# Editing a nanobody against the bacterial toxin RelE

This site on RelE, a bacterial addiction module toxin, poses a mixed chemical problem. Its helices, strands and loops set hydrophobic side chains beside charged groups, glutamines and exposed backbone. A binder must cover the greasy patches while satisfying polar groups that would otherwise bond to water.

Target sequence: MLFFYTMRIIAKRTLREFWKCDPAYLNCRGPLEAWHAIVAQSDWKTPAKIKDQFRHASFIKGNRVVFNIAGNKYRLLVKINYPHGVVYIRFIGTHAQYDQIDAETV

Starting nanobody: EVQLQESGGGLVQAGGSLRLSCAASGSISLIMAMGWYRQAPGKQREVVAVIYSGGSTKYVDSVKGRFTISRDNAKNTVYLQMNSLKPEDTAVYYCNVRFLVAFGKEEWGKGTLVTVSS

This is the structural model for those sequences.
Amino acid sequence: MLFFYTMRIIAKRTLREFWKCDPAYLNCRGPLEAWHAIVAQSDWKTPAKIKDQFRHASFIKGNRVVFNIAGNKYRLLVKINYPHGVVYIRFIGTHAQYDQIDAETV
Amino acid sequence: EVQLQESGGGLVQAGGSLRLSCAASGSISLIMAMGWYRQAPGKQREVVAVIYSGGSTKYVDSVKGRFTISRDNAKNTVYLQMNSLKPEDTAVYYCNVRFLVAFGKEEWGKGTLVTVSS
């Protein structure tokens, strides 16, 4: 029997809470669920593997990655523990909301 | 950062009413939810009411029908209208803010005491 290690995402509930907290965010549900499904089946051992799947992803120090969701409308910030295959969701919000956070410290 | 300023606590007789206020300032566009929690002496802090940025609300069962949470968007202020107060409602009431940042990052007010005498 073969066991494959894929990324654990902590946590999908954070994404659901975002689109549920305000009707204005409902249009990100589909794109966020698609992002989650792709990542949950991925084995991200290096930043290069992420870039192959998400060409427009931005890479920040401290193993942080920013994804564009629903085109340019939303930003999803994660921190990745590559040795353990874990993706920590740090922020999900509109482009304008993202401009108000410090992506290196949240 | 969001700064929270609570007011409205005090001493009231059973059956009376109070209105708590919590004014928020700072990075208010990052707020996902605001709410009220309470802690009675010797007990754990418990949720009382929450209002989400889109306007939906939730209450603990023991206050349903008696307490109403509301928001004034122009003042960035959330209110807790407490009617039909009971001695069991005596507690320090805390304003709470949950942000869009992950892991339930939140800020707390300093608390305001509500005492309900029988």
């Amino acid at each position: 029997m073969l066991f494959f290690y894929t990324m654990r995402i902590i946590a999908k509930r954070t994404l659901r809470e975002f689109w549920k907290c305000d009707p204005a965010y409902l249009n990100c549900r589909g794109p966020l669920e698609a992002w989650h499904a792709i990542v949950a089946q991925s084995d991200w051992k290096t930043p290069a593997k992420i870039k192959d799947q998400f060409r427009h992803a931005s890479f920040i120090k401290g193993n942080r990655v920013v994804f564009n969701i629903a085109g340019n409308k939303y930003r999803l910030l994660v921190k990745i523990n590559y040795p353990h295959g874990v993706v920590y969701i740090r922020f999900i919000g509109t482009h304008a909301q993202y401009d108000q956070i410090d992506a290196e410290t949240v | 950062e969001v700064q929270l300023q609570e007011s409205g606590g005090g001493l009231v007789q059973a059956g009376g009413s109070l209105r708590l206020s919590c004014a928020a300032s700072g990075s208010i566009s990052l707020i996902m939810a605001m709410g009220w929690y309470r802690q009675a002496p010797g007990k754990q802090r418990e949720v009382v009411a929450v209002i989400y940025s889109g306007g939906s609300t939730k209450y603990v069962d023991s206050v349903k029908g008696r307490f109403t949470i509301s928001r004034d968007n122009a003042k960035n202020t959330v209110y807790l209208q407490m009617n039909s107060l009971k001695p069991e409602d005596t507690a320090v009431y805390y304003c709470n803010v949950r942000f869009l940042v992950a892991f339930g990052k939140e800020e707390w007010g300093k608390g305001t005491l509500v005492t309900v005498s029988s």

All structures and outcomes here are computed, so a change in binding is a prediction rather than a measurement. Numbering is sequential along each chain, not an antibody scheme, and edited positions are always the binder's.

At the start, binder S29 and L30 in CDR1 meet the region around target Q97. Binder M32 and CDR2 gather around target C21, while CDR3 reaches from target E17 and F18 to the strand carrying R90.

Trial 1. The edits are I to T at position 28, S to R at position 53 and A to N at position 102. I28 has no steady contact, S53 hydrogen-bonds to the backbone of target C21, and A102 rests on target R90, pairing with its backbone. The modelled interface is essentially unchanged, so the starting design remains the current lead. R53 adds packing and a hydrogen bond with target Y25, and N102 adds a bond to target R90. Binder L100 loses target Q97, which may offset these gains.

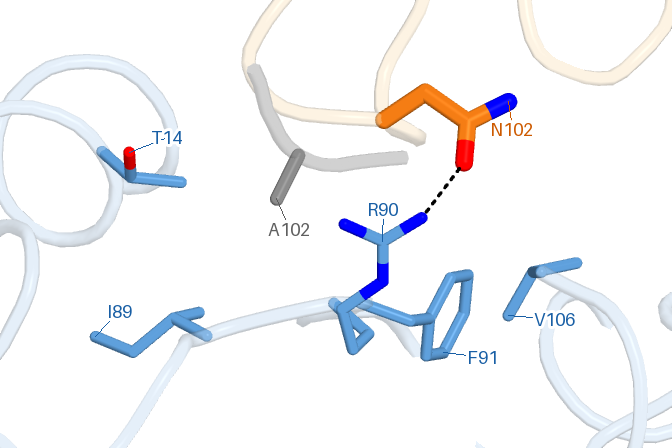
A to N at position 102 near target R90 and V106, with the old side chain gray, the new one orange and target residues blue. Each close-up shows one of several predicted models, with close polar atoms joined by dashes; the text follows the consensus of the predictions, so the two can differ.

Trial 2. The edit is Y to L at position 52, where tyrosine only grazes target C21. The modelled interface improves, and L52 is carried forward. Leucine packs against that cysteine, and binder S53 gains a hydrogen bond to target D22. The smaller side chain probably lets CDR2 settle closer.

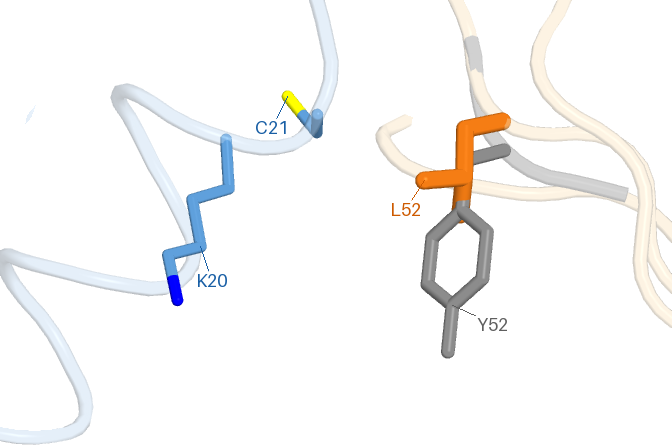
Y to L at position 52, beside target K20 and C21.

Trial 3. This trial combines S to L at position 29, V to Y at position 101 and A to N at position 102. S29 hydrogen-bonds to target Q97 and Q100, V101 touches target V106, and A102 pairs with target R90. The modelled interface deteriorates sharply. No reliable placement of the binder emerges, so contacts cannot identify a cause.

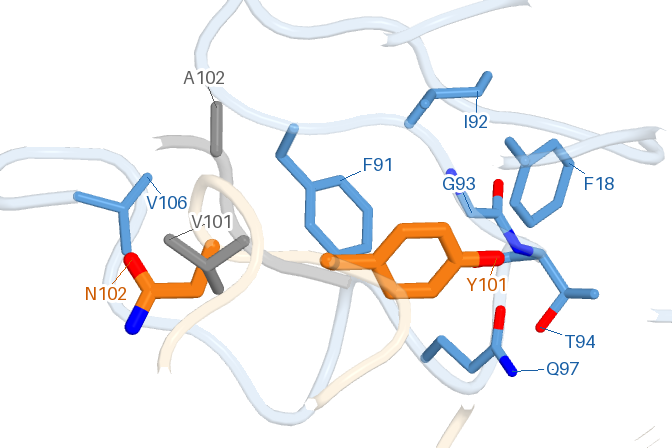
V to Y at position 101 and A to N at position 102, overlaid on the earlier pose near target F91 and V106.

Trial 4. L to I at position 52 alters the side chain lying against target C21. The modelled interface deteriorates, and leucine stays. Isoleucine still reaches the cysteine, but binder S53 loses its bond to target D22. Branching nearer the backbone may shift the loop.

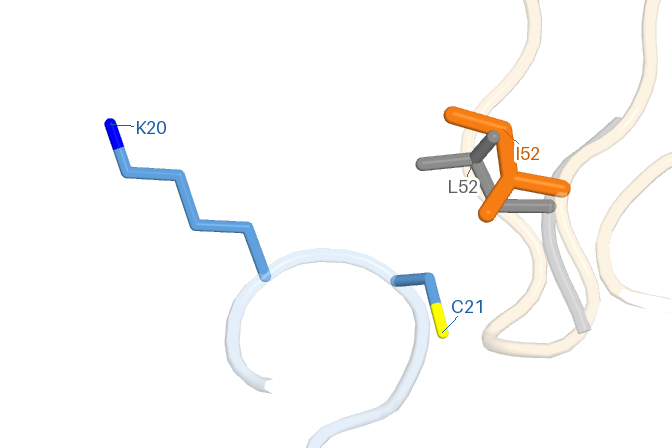
L to I at position 52, beside target K20 and C21.

Trial 5. The edits are I to T at position 28, S to L at position 29 and S to R at position 53. I28 has no steady partner, S29 bonds to target Q97 and Q100, and S53 to target C21 and D22. Together they improve the modelled interface, and all three enter the current lead. L29 keeps the backbone bond to target Q97 and packs along A96, Q97 and Q100. R53 lies across target C21, D22 and Y25, hydrogen-bonding to the tyrosine, though binder F103 leaves target R90. The longer side chains plausibly cover more surface, but no edit is isolated here.

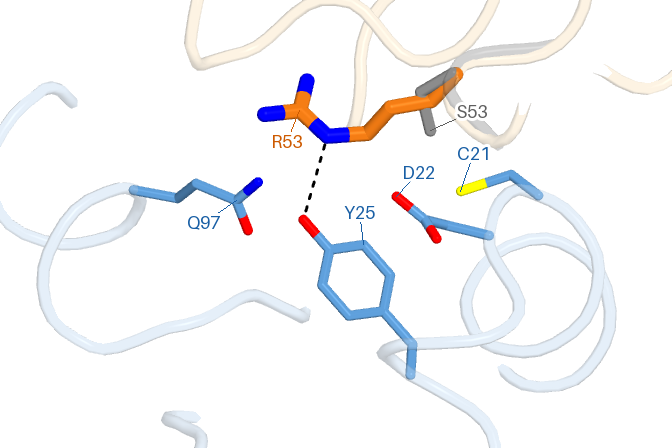
S to R at position 53, with target C21, D22 and Y25.

Trial 6. L to W at position 29 comes with G to N at position 54 and L to W at position 100. L29 sits on the helix around target Q97, G54 pairs backbones with target C21, and L100 touches target F18 and Q97. The modelled interface deteriorates severely, with no dependable binding arrangement. Crowding is plausible, since every edit adds bulk.

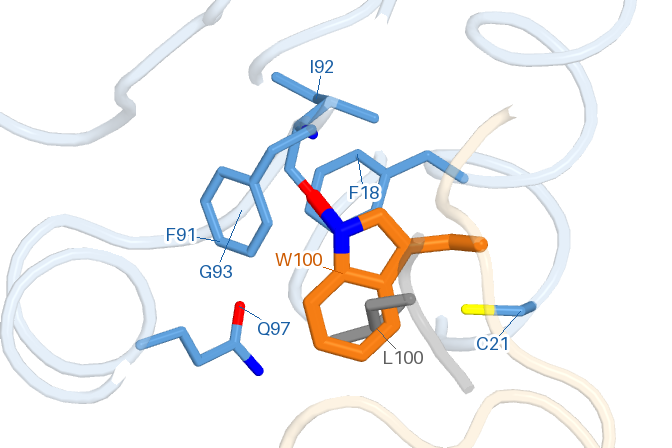
L to W at position 100, near target F18, F91 and Q97.

Trial 7. V to Y at position 101 replaces a valine touching target F91 and V106. The modelled interface holds about level, and the edit is not kept. Tyrosine contacts target I101 and V106, binder R53 gains a backbone bond to target C21, and binder F103 regains target R90. There seems to be room for a ring, without clear benefit by itself.

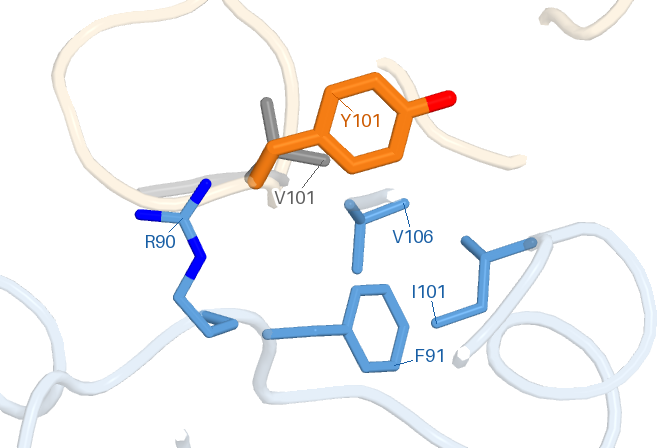
V to Y at position 101, with target F91, I101 and V106.

Trial 8. The edits are L to S at position 29, R to S at position 53 and V to I at position 101. L29 covers target A96, Q97 and Q100, R53 covers target C21, D22 and Y25, and V101 touches target F91 and V106. Here the modelled interface deteriorates. Both serines make hydrogen bonds but lack their predecessors' packing, and the isoleucine retains only target V106. Reduced surface coverage is the likely cost.

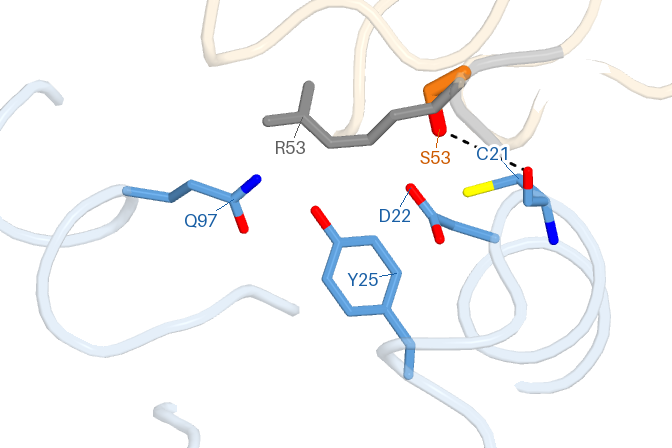
R to S at position 53, with target C21, D22 and Y25.

Trial 9. This trial makes L to G at position 29, V to F at position 101 and A to N at position 102. The old residues meet, respectively, the target's Q97 helix, its F91 and V106, and its R90 backbone. A large deterioration of the modelled interface follows, leaving the binder's placement uncertain. Glycine removes a packing side chain and may loosen CDR1, but its share cannot be separated.

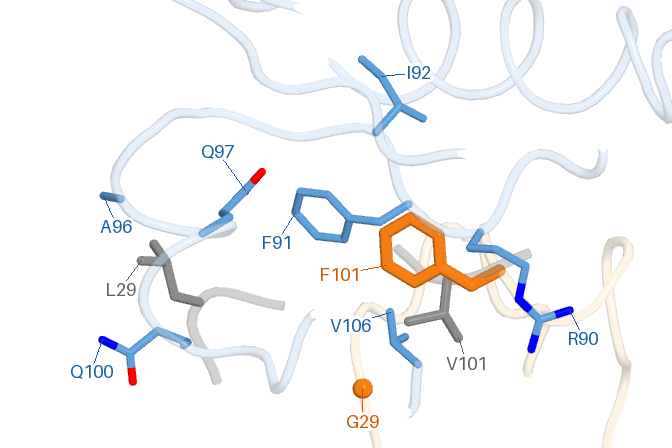
V to F at position 101 and L to G at position 29, near target F91, Q97, Q100 and V106.

Trial 10. R to S at position 53, alone, replaces the arginine spanning target C21, D22 and Y25. The modelled interface deteriorates greatly, and no convincing complex forms. Arginine therefore appears important in the current lead. Serine is tolerated in designs with binder S29, but not alongside L29 here or in trial 3, so the two positions may be coupled.

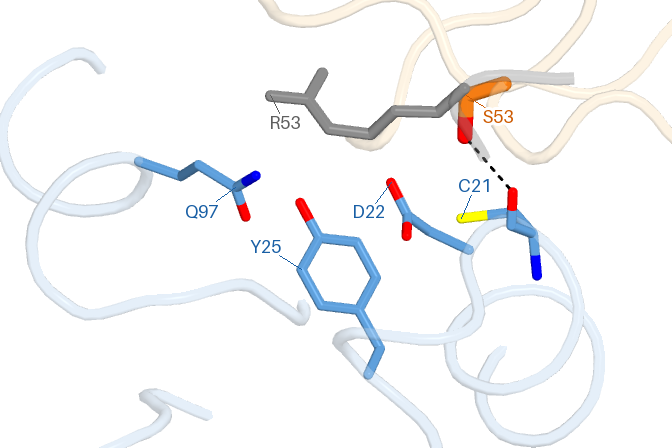
R to S at position 53, near target C21, D22, Y25 and Q97.

Trial 11. The edits are R to G at position 53, L to F at position 100 and F to S at position 103. R53 covers target C21, D22 and Y25, L100 touches target F18 and Q97, and F103 currently lacks a steady contact. The modelled interface deteriorates markedly. F100 extends to target C21 and Y25, but G53 only brushes target C21 and D22, and S103 scarcely reaches target R90. Given trial 10, losing arginine could be explanation enough.

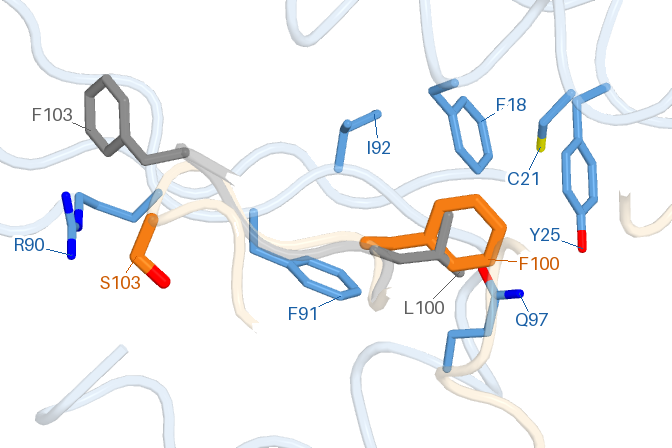
L to F at position 100 and F to S at position 103, with target F18, Y25, R90 and Q97.

Trial 12. K to E at position 58 reverses the charge of a residue with no steady target contact. The modelled interface deteriorates steeply. Glutamate finds no partner either, yet binder L29 loses its hold on target A96 and Q97. Local contacts do not explain this distant effect.

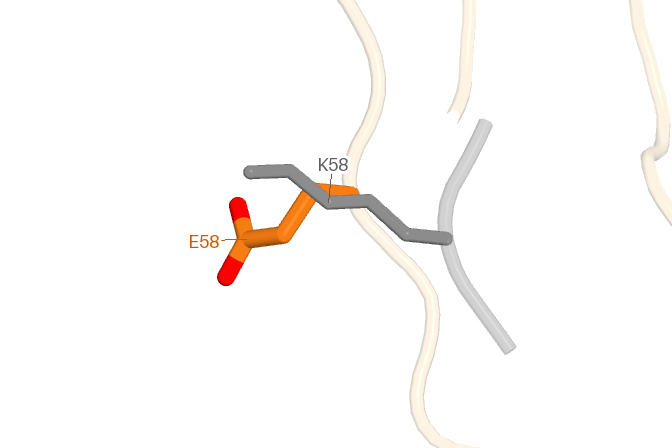
K to E at position 58, with no target residue close enough to draw.

Trial 13. The edit is M to L at position 32, where methionine rests against target C21. The modelled interface deteriorates badly, and the binder cannot be placed with confidence. Both residues are hydrophobic, so methionine's flexible, unbranched shape may be what matters.

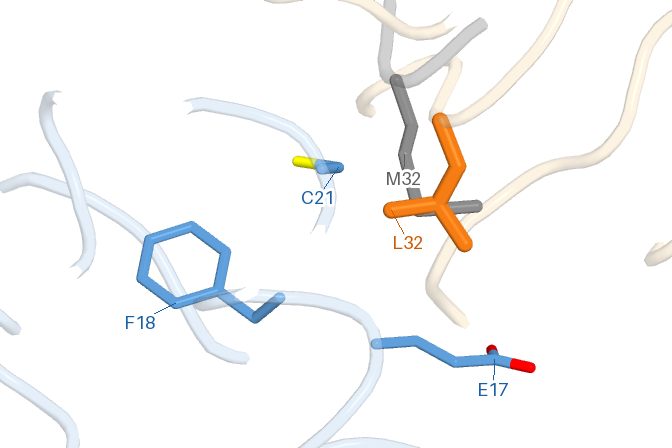
M to L at position 32, beside target E17, F18 and C21.

Trial 14. M to E at position 32 joins L to N at position 100 and A to N at position 102. M32 touches target C21, L100 touches target F18 and Q97, and A102 pairs with target R90. The modelled interface deteriorates heavily, leaving no trustworthy geometry. Placing polar groups at two hydrophobic contacts probably costs hydration, and glutamate might also repel target E17.

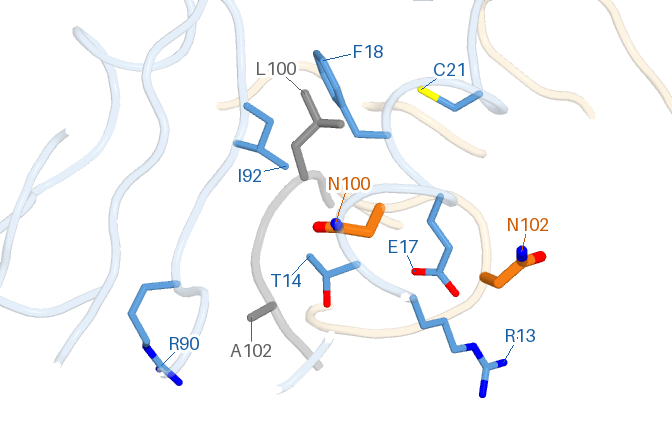
L to N at position 100 and A to N at position 102, overlaid on the earlier pose near target E17, F18 and R90.

Trial 15. G to H at position 54 adds a side chain where the binder's backbone bonds to that of target C21. The result is a major deterioration of the modelled interface, with no settled placement. This spot may need glycine's small size or its unusual backbone angles.

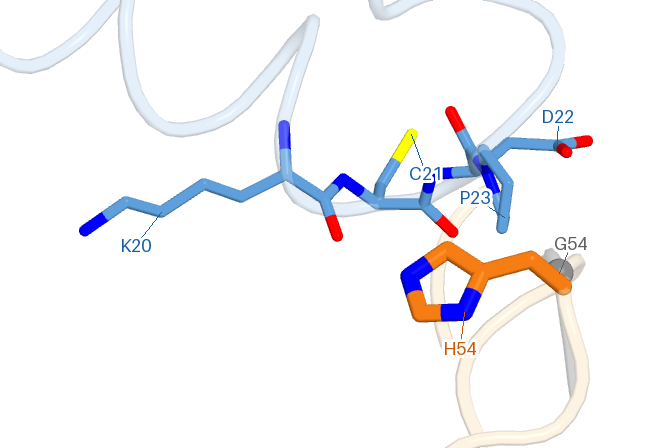
G to H at position 54, overlaid on the earlier pose beside target K20, C21, D22 and P23.

Trial 16. The edits are M to T at position 34, V to Y at position 101 and A to N at position 102. M34 has no steady contact, V101 touches target F91 and V106, and A102 pairs with target R90. The modelled interface improves, and all three are kept. Y101 preserves valine's partners, while N102 retains the backbone pairing, adds another bond to target R90 and touches V106. Binder L100 gains target F91, binder F103 gains target Y88, and binder R53 pairs backbones with target C21. T34 has no steady contact but might act indirectly. Since Y101 alone changes little and N102 is never isolated, credit belongs to the combination.

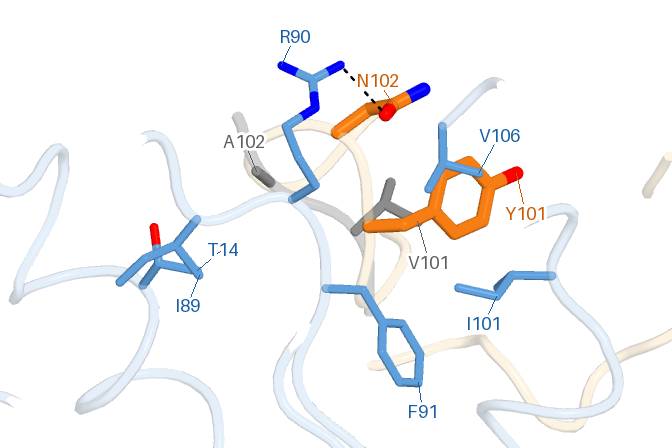
V to Y at position 101 and A to N at position 102, with target R90, F91 and V106.

The design from trial 16 is the best overall, with a confidently modelled interface that is far better than the starting one. It carries T28, L29, T34, L52, R53, Y101 and N102.

Final sequence: EVQLQESGGGLVQAGGSLRLSCAASGSTLLIMATGWYRQAPGKQREVVAVILRGGSTKYVDSVKGRFTISRDNAKNTVYLQMNSLKPEDTAVYYCNVRFLYNFGKEEWGKGTLVTVSS

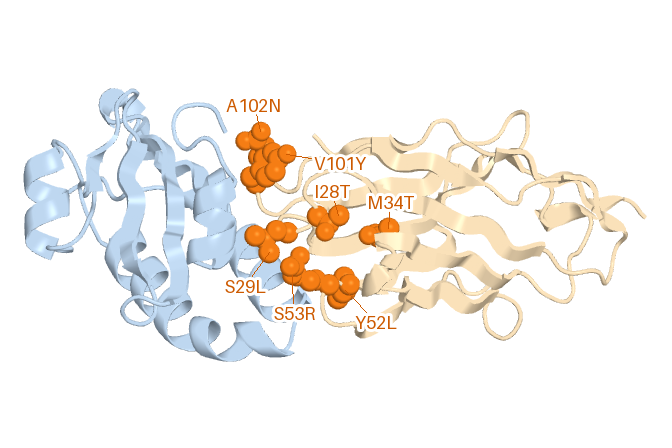
The whole final complex, with the target pale blue, the binder pale orange and side chains that differ from the start as orange spheres.

The predictions favor a binder that surrounds backbone hydrogen bonds with well-fitted packing. Around target C21, they favor methionine at binder position 32, leucine at 52, glycine at 54, and arginine at 53 reaching target Y25. Along the target's Q97 helix, leucines at binder positions 29 and 30 supply the packing, with L29 favored in the company of R53. In CDR3, the best model sets leucine at 100 against target F18 and F91, tyrosine at 101 against target V106, asparagine at 102 bonding to target R90, and phenylalanine at 103 against target I10, Y88 and R90.

The predictions disfavor shortening binder R53, isoleucine at 52, leucine at 32, a bulky residue at 54 and glutamate at 58. Larger or polar residues at 100 also merit caution, although they appear only alongside other edits.